Mutations at the interface between a nanobody and a PqqD family protein

The target was a PqqD family protein from Micromonosporaceae: MTGAAEPVYRVAPAGTAWRRAGDEIVVLDTTSSVYFGLDRSGALLWTRLVDGATSTELVAALTADTPVPAERAVADVRRFLDALLHHGLIQST

The starting binder was a nanobody (VHH): QVQLVETGGGLVQPGGSLRLSCTASGFALKDYPVTWYRQAPGKQRELVAVIEHMINNTNYTDSVRGRFTISRDNTKNMVYLQMNSLKPEDTAVYYCNVPDLNSWGQGTQVTVSS

Backbone model:
Amino acid sequence: MTGAAEPVYRVAPAGTAWRRAGDEIVVLDTTSSVYFGLDRSGALLWTRLVDGATSTELVAALTADTPVPAERAVADVRRFLDALLHHGLIQST
Amino acid sequence: QVQLVETGGGLVQPGGSLRLSCTASGFALKDYPVTWYRQAPGKQRELVAVIEHMINNTNYTDSVRGRFTISRDNTKNMVYLQMNSLKPEDTAVYYCNVPDLNSWGQGTQVTVSS
Repeated sequence: MTGAAEPVYRVAPAGTAWRRAGDEIVVLDTTSSVYFGLDRSGALLWTRLVDGATSTELVAALTADTPVPAERAVADVRRFLDALLHHGLIQST
Repeated sequence: QVQLVETGGGLVQPGGSLRLSCTASGFALKDYPVTWYRQAPGKQRELVAVIEHMINNTNYTDSVRGRFTISRDNTKNMVYLQMNSLKPEDTAVYYCNVPDLNSWGQGTQVTVSS
């Protein structure tokens, strides 16, 4: 049997609005009226999440843009996804 | 070598304001979550504020919420703690910390006294 598929993460289609501001992104949770700022790296990952992405794909995107050790990129992506999930800005399948 | 230096402490009257700065050398501060802690004499160190990496998500201990603001300036490799409406119980040594690197500064003294 094949290996297990990774979860795909995606920007929540309801309750989330966002706009690019320079090389950053501002996200609005329309339910709570709370804004979140994403820096350059966060904006990069957010753009992937609009179309849906696995953790592995996000790590690859981050390391292609910023030369950091793979171990650090994995930790950064995990923390980023956890924050977005906590605030209901993304969902997984 | 990784190093953190806090500046901006001092003596201030109740109700006053101070702005603390945390400057990093040897690494880019923008790439990590940054935490401010404080420790009063004879007390345990307590978390004050956190600013996340990649998403500008901040959190504060209840006693400072609404009075303190943590912020980041990536162009200067600095993190700040703006402290308004200071009270005598805010008197402590304030430390910035990057938990992922187990890196601490030497601290800066804040004294709130009439």

Residues were numbered sequentially along each chain, not by an antibody scheme. All structures and outcomes were computed from models of the interface, not measured.

The site comprised a target strand (F36 to L38), the adjoining D39 and nearby helices. In the binder's CDR2, M54 and I55 lay against a largely nonpolar surface around target F80, while the backbones of M54 and N56 hydrogen-bonded to those of target D39 and G37. CDR1 and CDR3 met two target arginines, R72 and R79. Each mutant was made from the best design so far, called the baseline, and compared with it.

The first mutant changed M to N at position 54 and D to Y at position 100. The methionine had packed against target S41, G42, L45, D76 and F80, and the aspartate had formed a salt bridge with target R79. If tested, this pair should come out far behind the baseline. No reliable pose emerged; losing nonpolar packing, the charge pair or both could have been responsible.

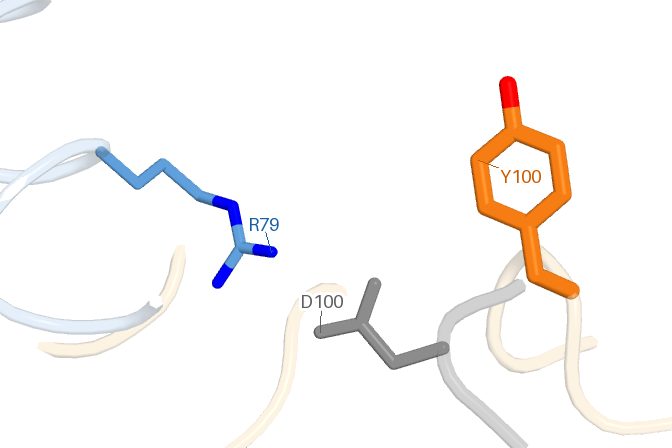
D to Y at position 100, overlaid on the baseline pose near target R79, with the old side chain gray, the new one orange and the target blue. Each close-up shows one of several predicted models, with close polar atoms joined by dashes; a bond that most other predictions lack is treated as absent in the text.

Next came P to D at position 33 and N to G at position 56, replacing residues that rested on target R79 and G37, respectively. The predicted effect on affinity was detrimental. The binder's placement was uncertain, and glycine may have loosened the backbone that paired with the target strand.

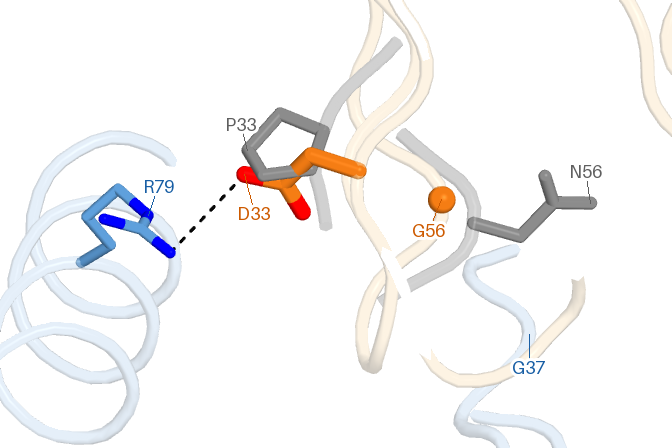
N to G at position 56 and P to D at position 33, with target G37 and R79.

The third mutant combined Y to K at position 32, E to D at 52, I to L at 55 and D to G at 100. The tyrosine had hydrogen-bonded to target R72, the isoleucine had contacted target F36, L38 and F80, and both acids had lain near target R79. Given these mutations, the model expected greatly diminished binding. It found no dependable pose, and no single cause could be separated out.

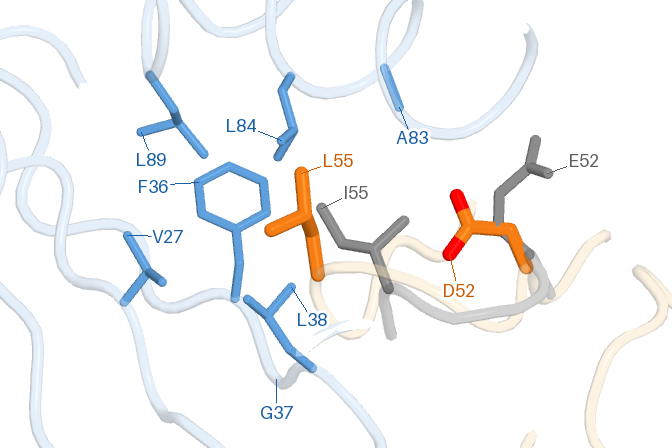
I to L at position 55 and E to D at position 52, overlaid on the baseline pose near target F36, L38 and A83.

D to Y at position 31 was paired with M to Y at position 54. The aspartate had grazed target R72, while the methionine had nestled between target G42 and F80. Per the model, binding moved downward from the baseline. The geometry was unresolved, but a rigid ring may have fitted poorly where flexible methionine had lain.

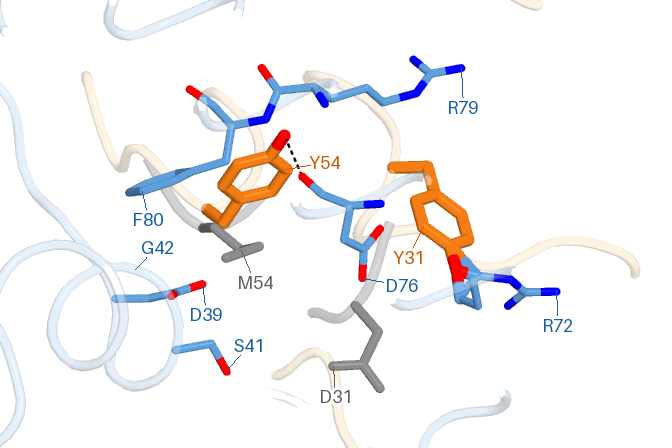
M to Y at position 54 and D to Y at position 31, with target G42, R72, D76 and F80.

The same two residues, facing target R72 and F80, were then changed by D to R at position 31 and M to I at position 54. Carrying these, the binder was predicted to bind far worse than the baseline. It had no convincing pose. Isoleucine is nonpolar but branched, which hinted that shape mattered at 54, although placing arginine near target R72 could also have hurt.

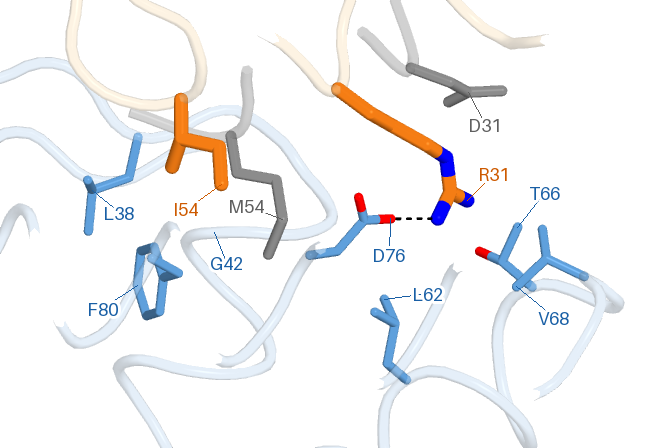
M to I at position 54 and D to R at position 31, with target L38, G42, D76 and F80.

I to W at position 55 replaced the side chain lying against target F36, L38 and F80. If tested, this mutant should fall behind the baseline. Its contacts could not be assigned with confidence, but tryptophan was probably too bulky for the space.

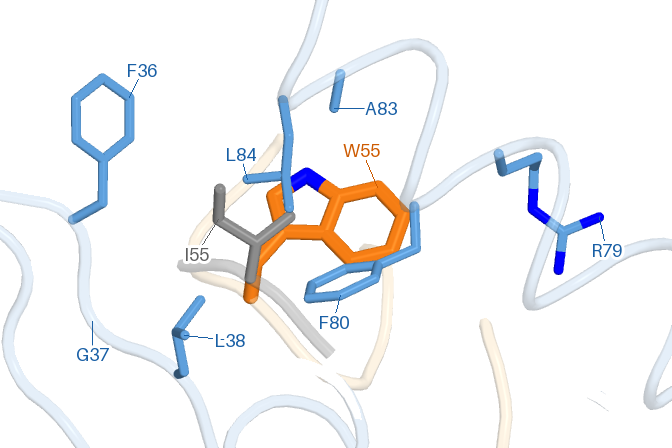
I to W at position 55, with target F36, L38, F80 and L84.

N to R at position 59 altered a residue with no lasting target contact. Essentially no effect on affinity was expected, and the starting design remained the baseline. The arginine also found no steady partner, which likely explained the tie.

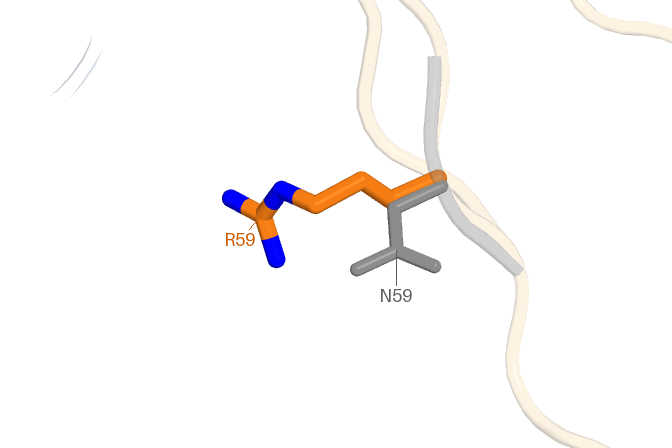
N to R at position 59, with the old binder overlaid on the new pose and no target residue near enough to draw.

Another mutant combined K to P at position 30, P to Y at 33, E to D at 52 and M to R at 54. The lysine had brushed target D39, the proline and glutamate had met target R79, and the methionine had lain against target L45 and F80. Given this set, the model expected much weaker binding. No trustworthy pose resulted; a charge in methionine's largely nonpolar seat was one plausible cause.

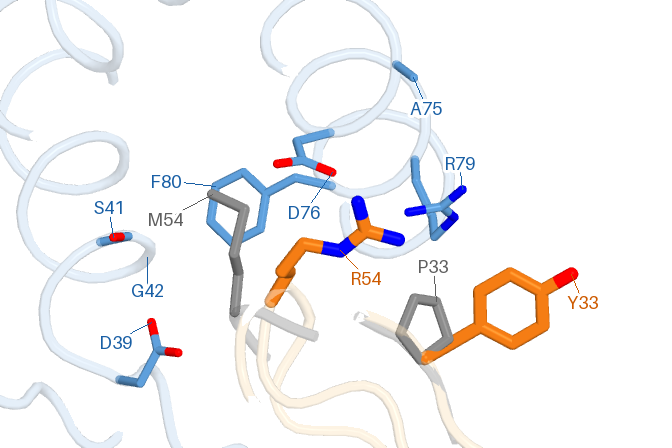
M to R at position 54 and P to Y at position 33, overlaid on the baseline pose near target D76, R79 and F80.

P to D at position 33 was then joined by D to T at position 100. Both old residues had engaged target R79, by packing and by a salt bridge, respectively. Per the model, binding moved upward, and this mutant became the baseline. Binder D33 now packed and formed a salt bridge with target R79, while the threonine lightly touched target R72, A75 and D76. Position 33 may have been the better place for the acid, though neither mutation was tried alone.

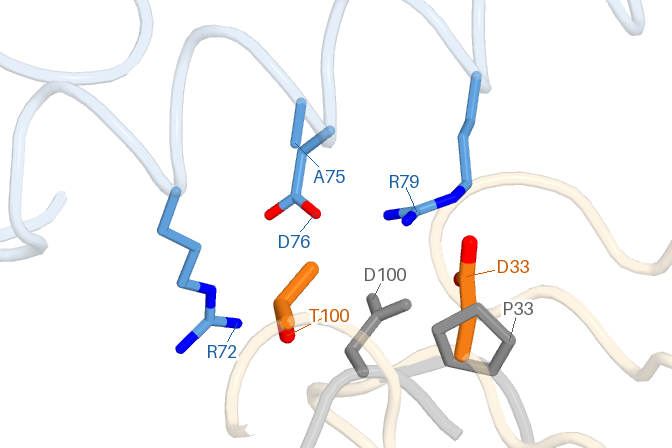
D to T at position 100 and P to D at position 33, with target R72, A75, D76 and R79.

D to S at position 31 came with I to L at position 55. The aspartate's backbone had hydrogen-bonded to target R72, and the isoleucine had packed against target F36, L38 and F80. Carrying both, the binder was predicted to bind far worse than the baseline. Without a reliable pose, contacts could not explain the drop.

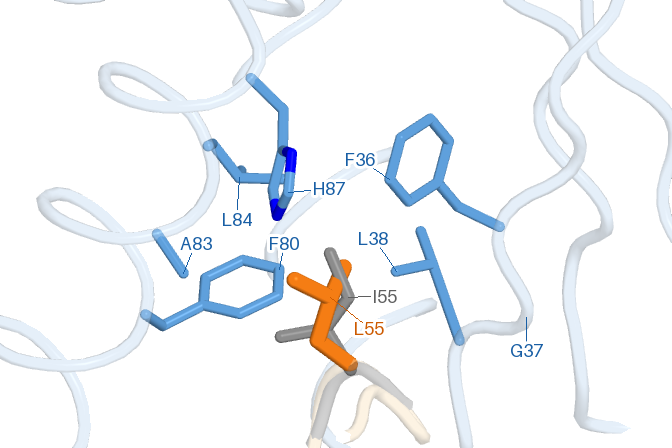
I to L at position 55, with target F36, L38, F80 and H87.

N to R at position 59 was revisited on the current baseline, where the asparagine still lacked a steady contact. If tested, it should come out about level, and it was not retained. The arginine lay near the like charge of target R79, apparently at little net cost.

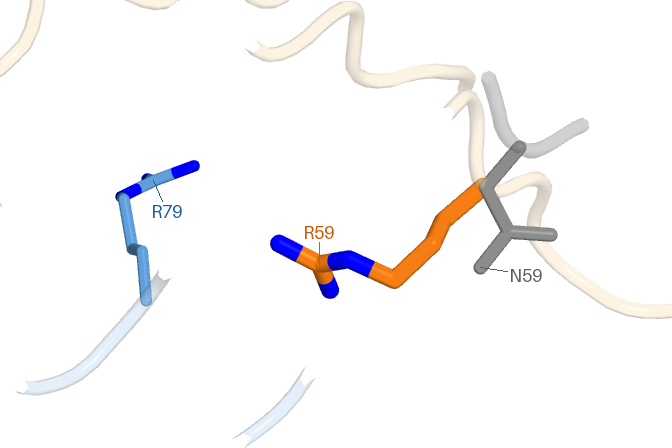
N to R at position 59, with target R79.

The next mutant carried E to L at position 52, M to F at 54, I to V at 55 and P to R at 99. The glutamate and proline had both skimmed target R79, while the other two had covered the patch around target F80. The predicted effect on affinity was strongly detrimental. The binder could not be placed confidently, perhaps because both central nonpolar side chains had changed shape.

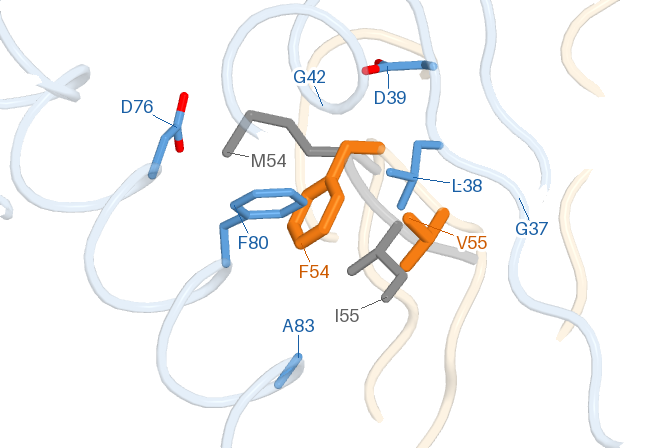
M to F at position 54 and I to V at position 55, overlaid on the baseline pose near target L38, G42 and F80.

I to L at position 55 was then made alone, at the contact with target F36, L38 and F80. Given this mutation, the model expected diminished binding. The pose was uncertain, but because the two residues are isomers, branching seemed to matter in this sequence background.

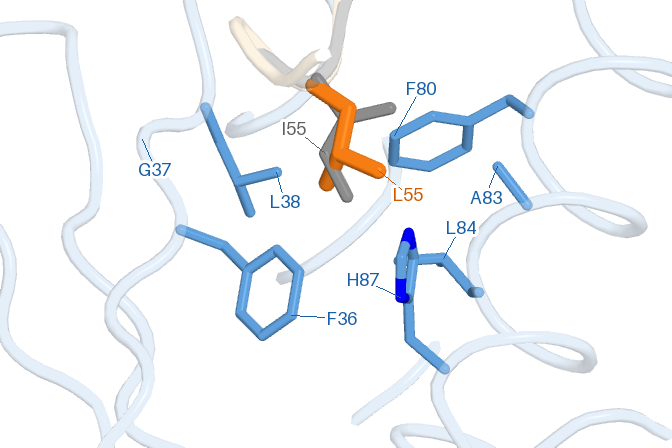
I to L at position 55, with target F36, L38, F80, A83 and L84.

I to L at position 55 was next combined with D to E at 33, N to L at 56 and T to I at 100. The isoleucine and asparagine had lined the target strand, the aspartate had paired with target R79, and the threonine had grazed target A75. Per the model, binding moved downward. Binder L55 kept isoleucine's partners and L56 kept the backbone bond to target G37, but E33 made no steady contact. The lost salt bridge was a likely cost.

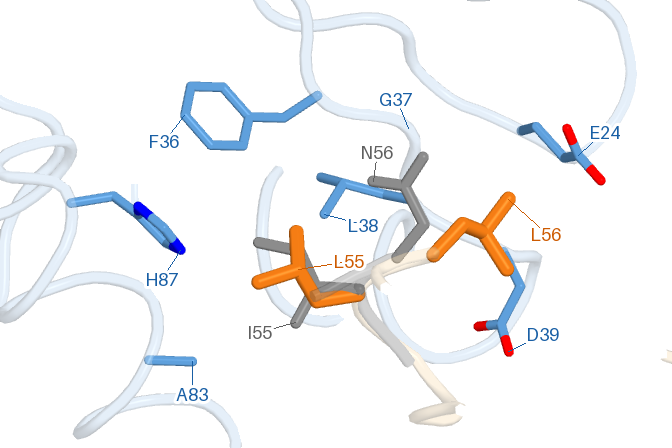
I to L at position 55 and N to L at position 56, with target F36, G37, L38 and D39.

A further mutant combined A to L at position 28, H to R at 53, I to L at 55 and N to R at 56. The alanine had lacked steady contacts, the histidine had brushed target D39, R72 and D76, and the other two had lain along the target strand. Carrying these, the binder was predicted to bind better, and it became the baseline. Binder R53 formed salt bridges with target D39 and D76, despite nearby target R72, and binder R56 formed one with target E24. Binder L55 extended its packing to target A83 and L84. The new charge pairs may have outweighed or removed leucine's earlier penalty, but their contributions were not isolated.

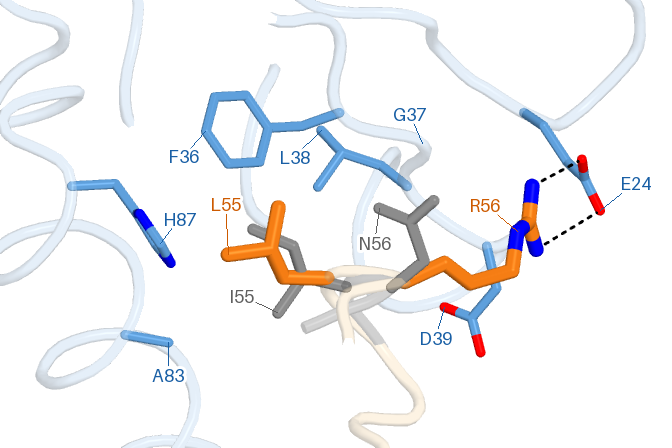
I to L at position 55 and N to R at position 56, with target E24, F36, L38 and D39.

N to D at position 57 altered a residue hydrogen-bonded to target H87. If tested, this mutant should trail the baseline. The aspartate kept that bond and packed against the histidine, but binder R56 lost its backbone bond to target G37, and binder D33 neared the like-charged target D76. These shifts may have outweighed the local gain.

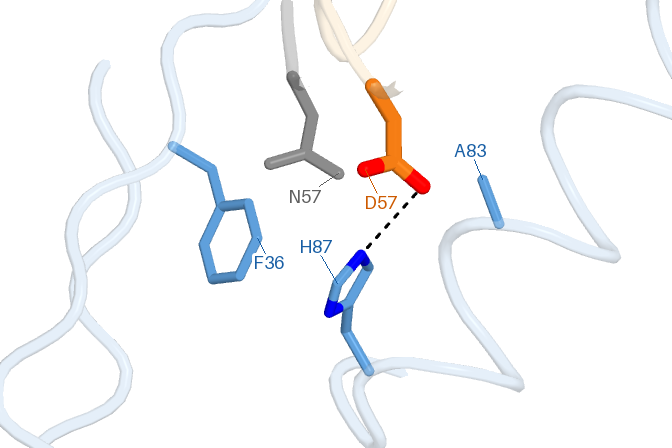
N to D at position 57, with target F36, A83 and H87.

V to L at position 50 and E to I at position 52 replaced residues in faint contact with target R79 and A83, respectively. The predicted effect on affinity was detrimental. Neither new side chain gained a firm contact, and binder Y32 and N57 lost their hydrogen bonds to target R72 and H87. Nonpolar bulk here may have nudged the binder out of position.

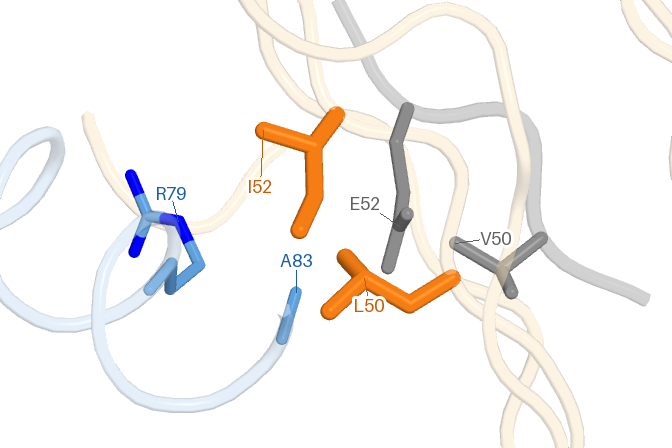
E to I at position 52 and V to L at position 50, with target R79 and A83.

E to G at position 52 removed a side chain that had only grazed target A83. Given this mutation, the model expected improved binding, and it was carried forward. Glycine made no steady contact itself, but binder N57 now packed against target F36 and binder N59 hydrogen-bonded to target H86. Extra room or flexibility probably let these neighbours settle closer.

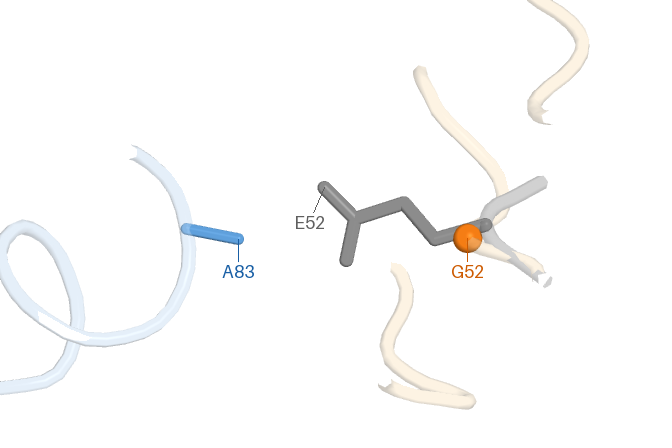
E to G at position 52, with target A83.

On that baseline, N to D at position 57 was paired with N to R at position 59. The first asparagine had contacted target F36 and H87, and the second target H86. Per the model, binding moved sharply upward, and both were kept. Binder D57 retained asparagine's contacts and added packing against target H87, while binder R59 lay against target A83 and H86. Neither mutation had helped alone while the binder had E52, so the gain may have depended on their pairing, on G52 or on both.

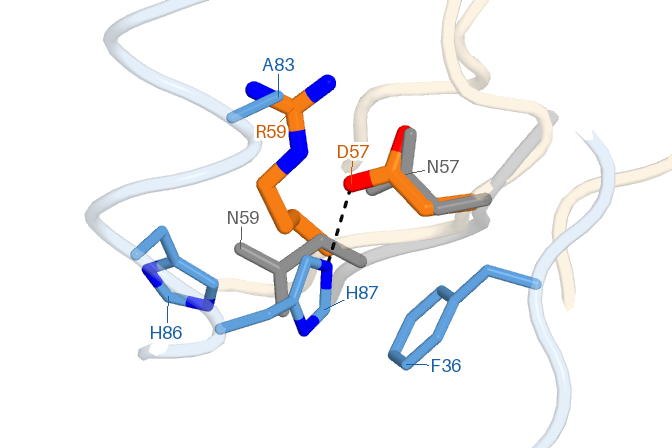
N to D at position 57 and N to R at position 59, with target F36, A83, H86 and H87.

This mutant was the best design overall, with a confidently modelled interface and predicted binding far better than at the start. It had acquired L28, D33, G52, R53, L55, R56, D57, R59 and T100.

Its sequence was: QVQLVETGGGLVQPGGSLRLSCTASGFLLKDYDVTWYRQAPGKQRELVAVIGRMLRDTRYTDSVRGRFTISRDNTKNMVYLQMNSLKPEDTAVYYCNVPTLNSWGQGTQVTVSS

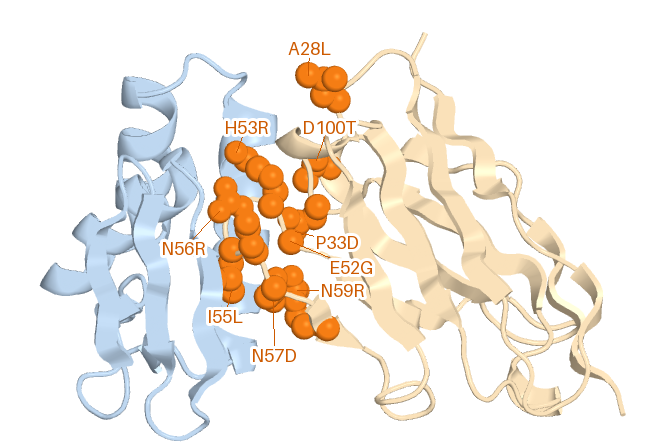
The final complex, with the target pale blue, the binder pale orange and the side chains that differ from the start as orange spheres.

The predictions favored an interface carried by CDR2, with methionine at 54 against target L45 and F80, a medium aliphatic side chain at 55 against target F36 and L38, and backbone bonds from 54 and 56 to target D39 and G37. Around this core they favored complementary charges: arginines at 53 and 56 for target D39, D76 and E24, and aspartate at 33 for target R79, accompanied by threonine at 100. Tyrosine at 32 held target R72. Toward target H86 and H87, they favored glycine at 52 together with aspartate at 57 and arginine at 59.

The predictions disfavored every mutant lacking binder M54, although each carried other mutations too. They also argued against tryptophan at 55, against leaving target R79 without an acidic partner, and against introducing leucine at 55 or aspartate at 57 without the accompanying changes in CDR2.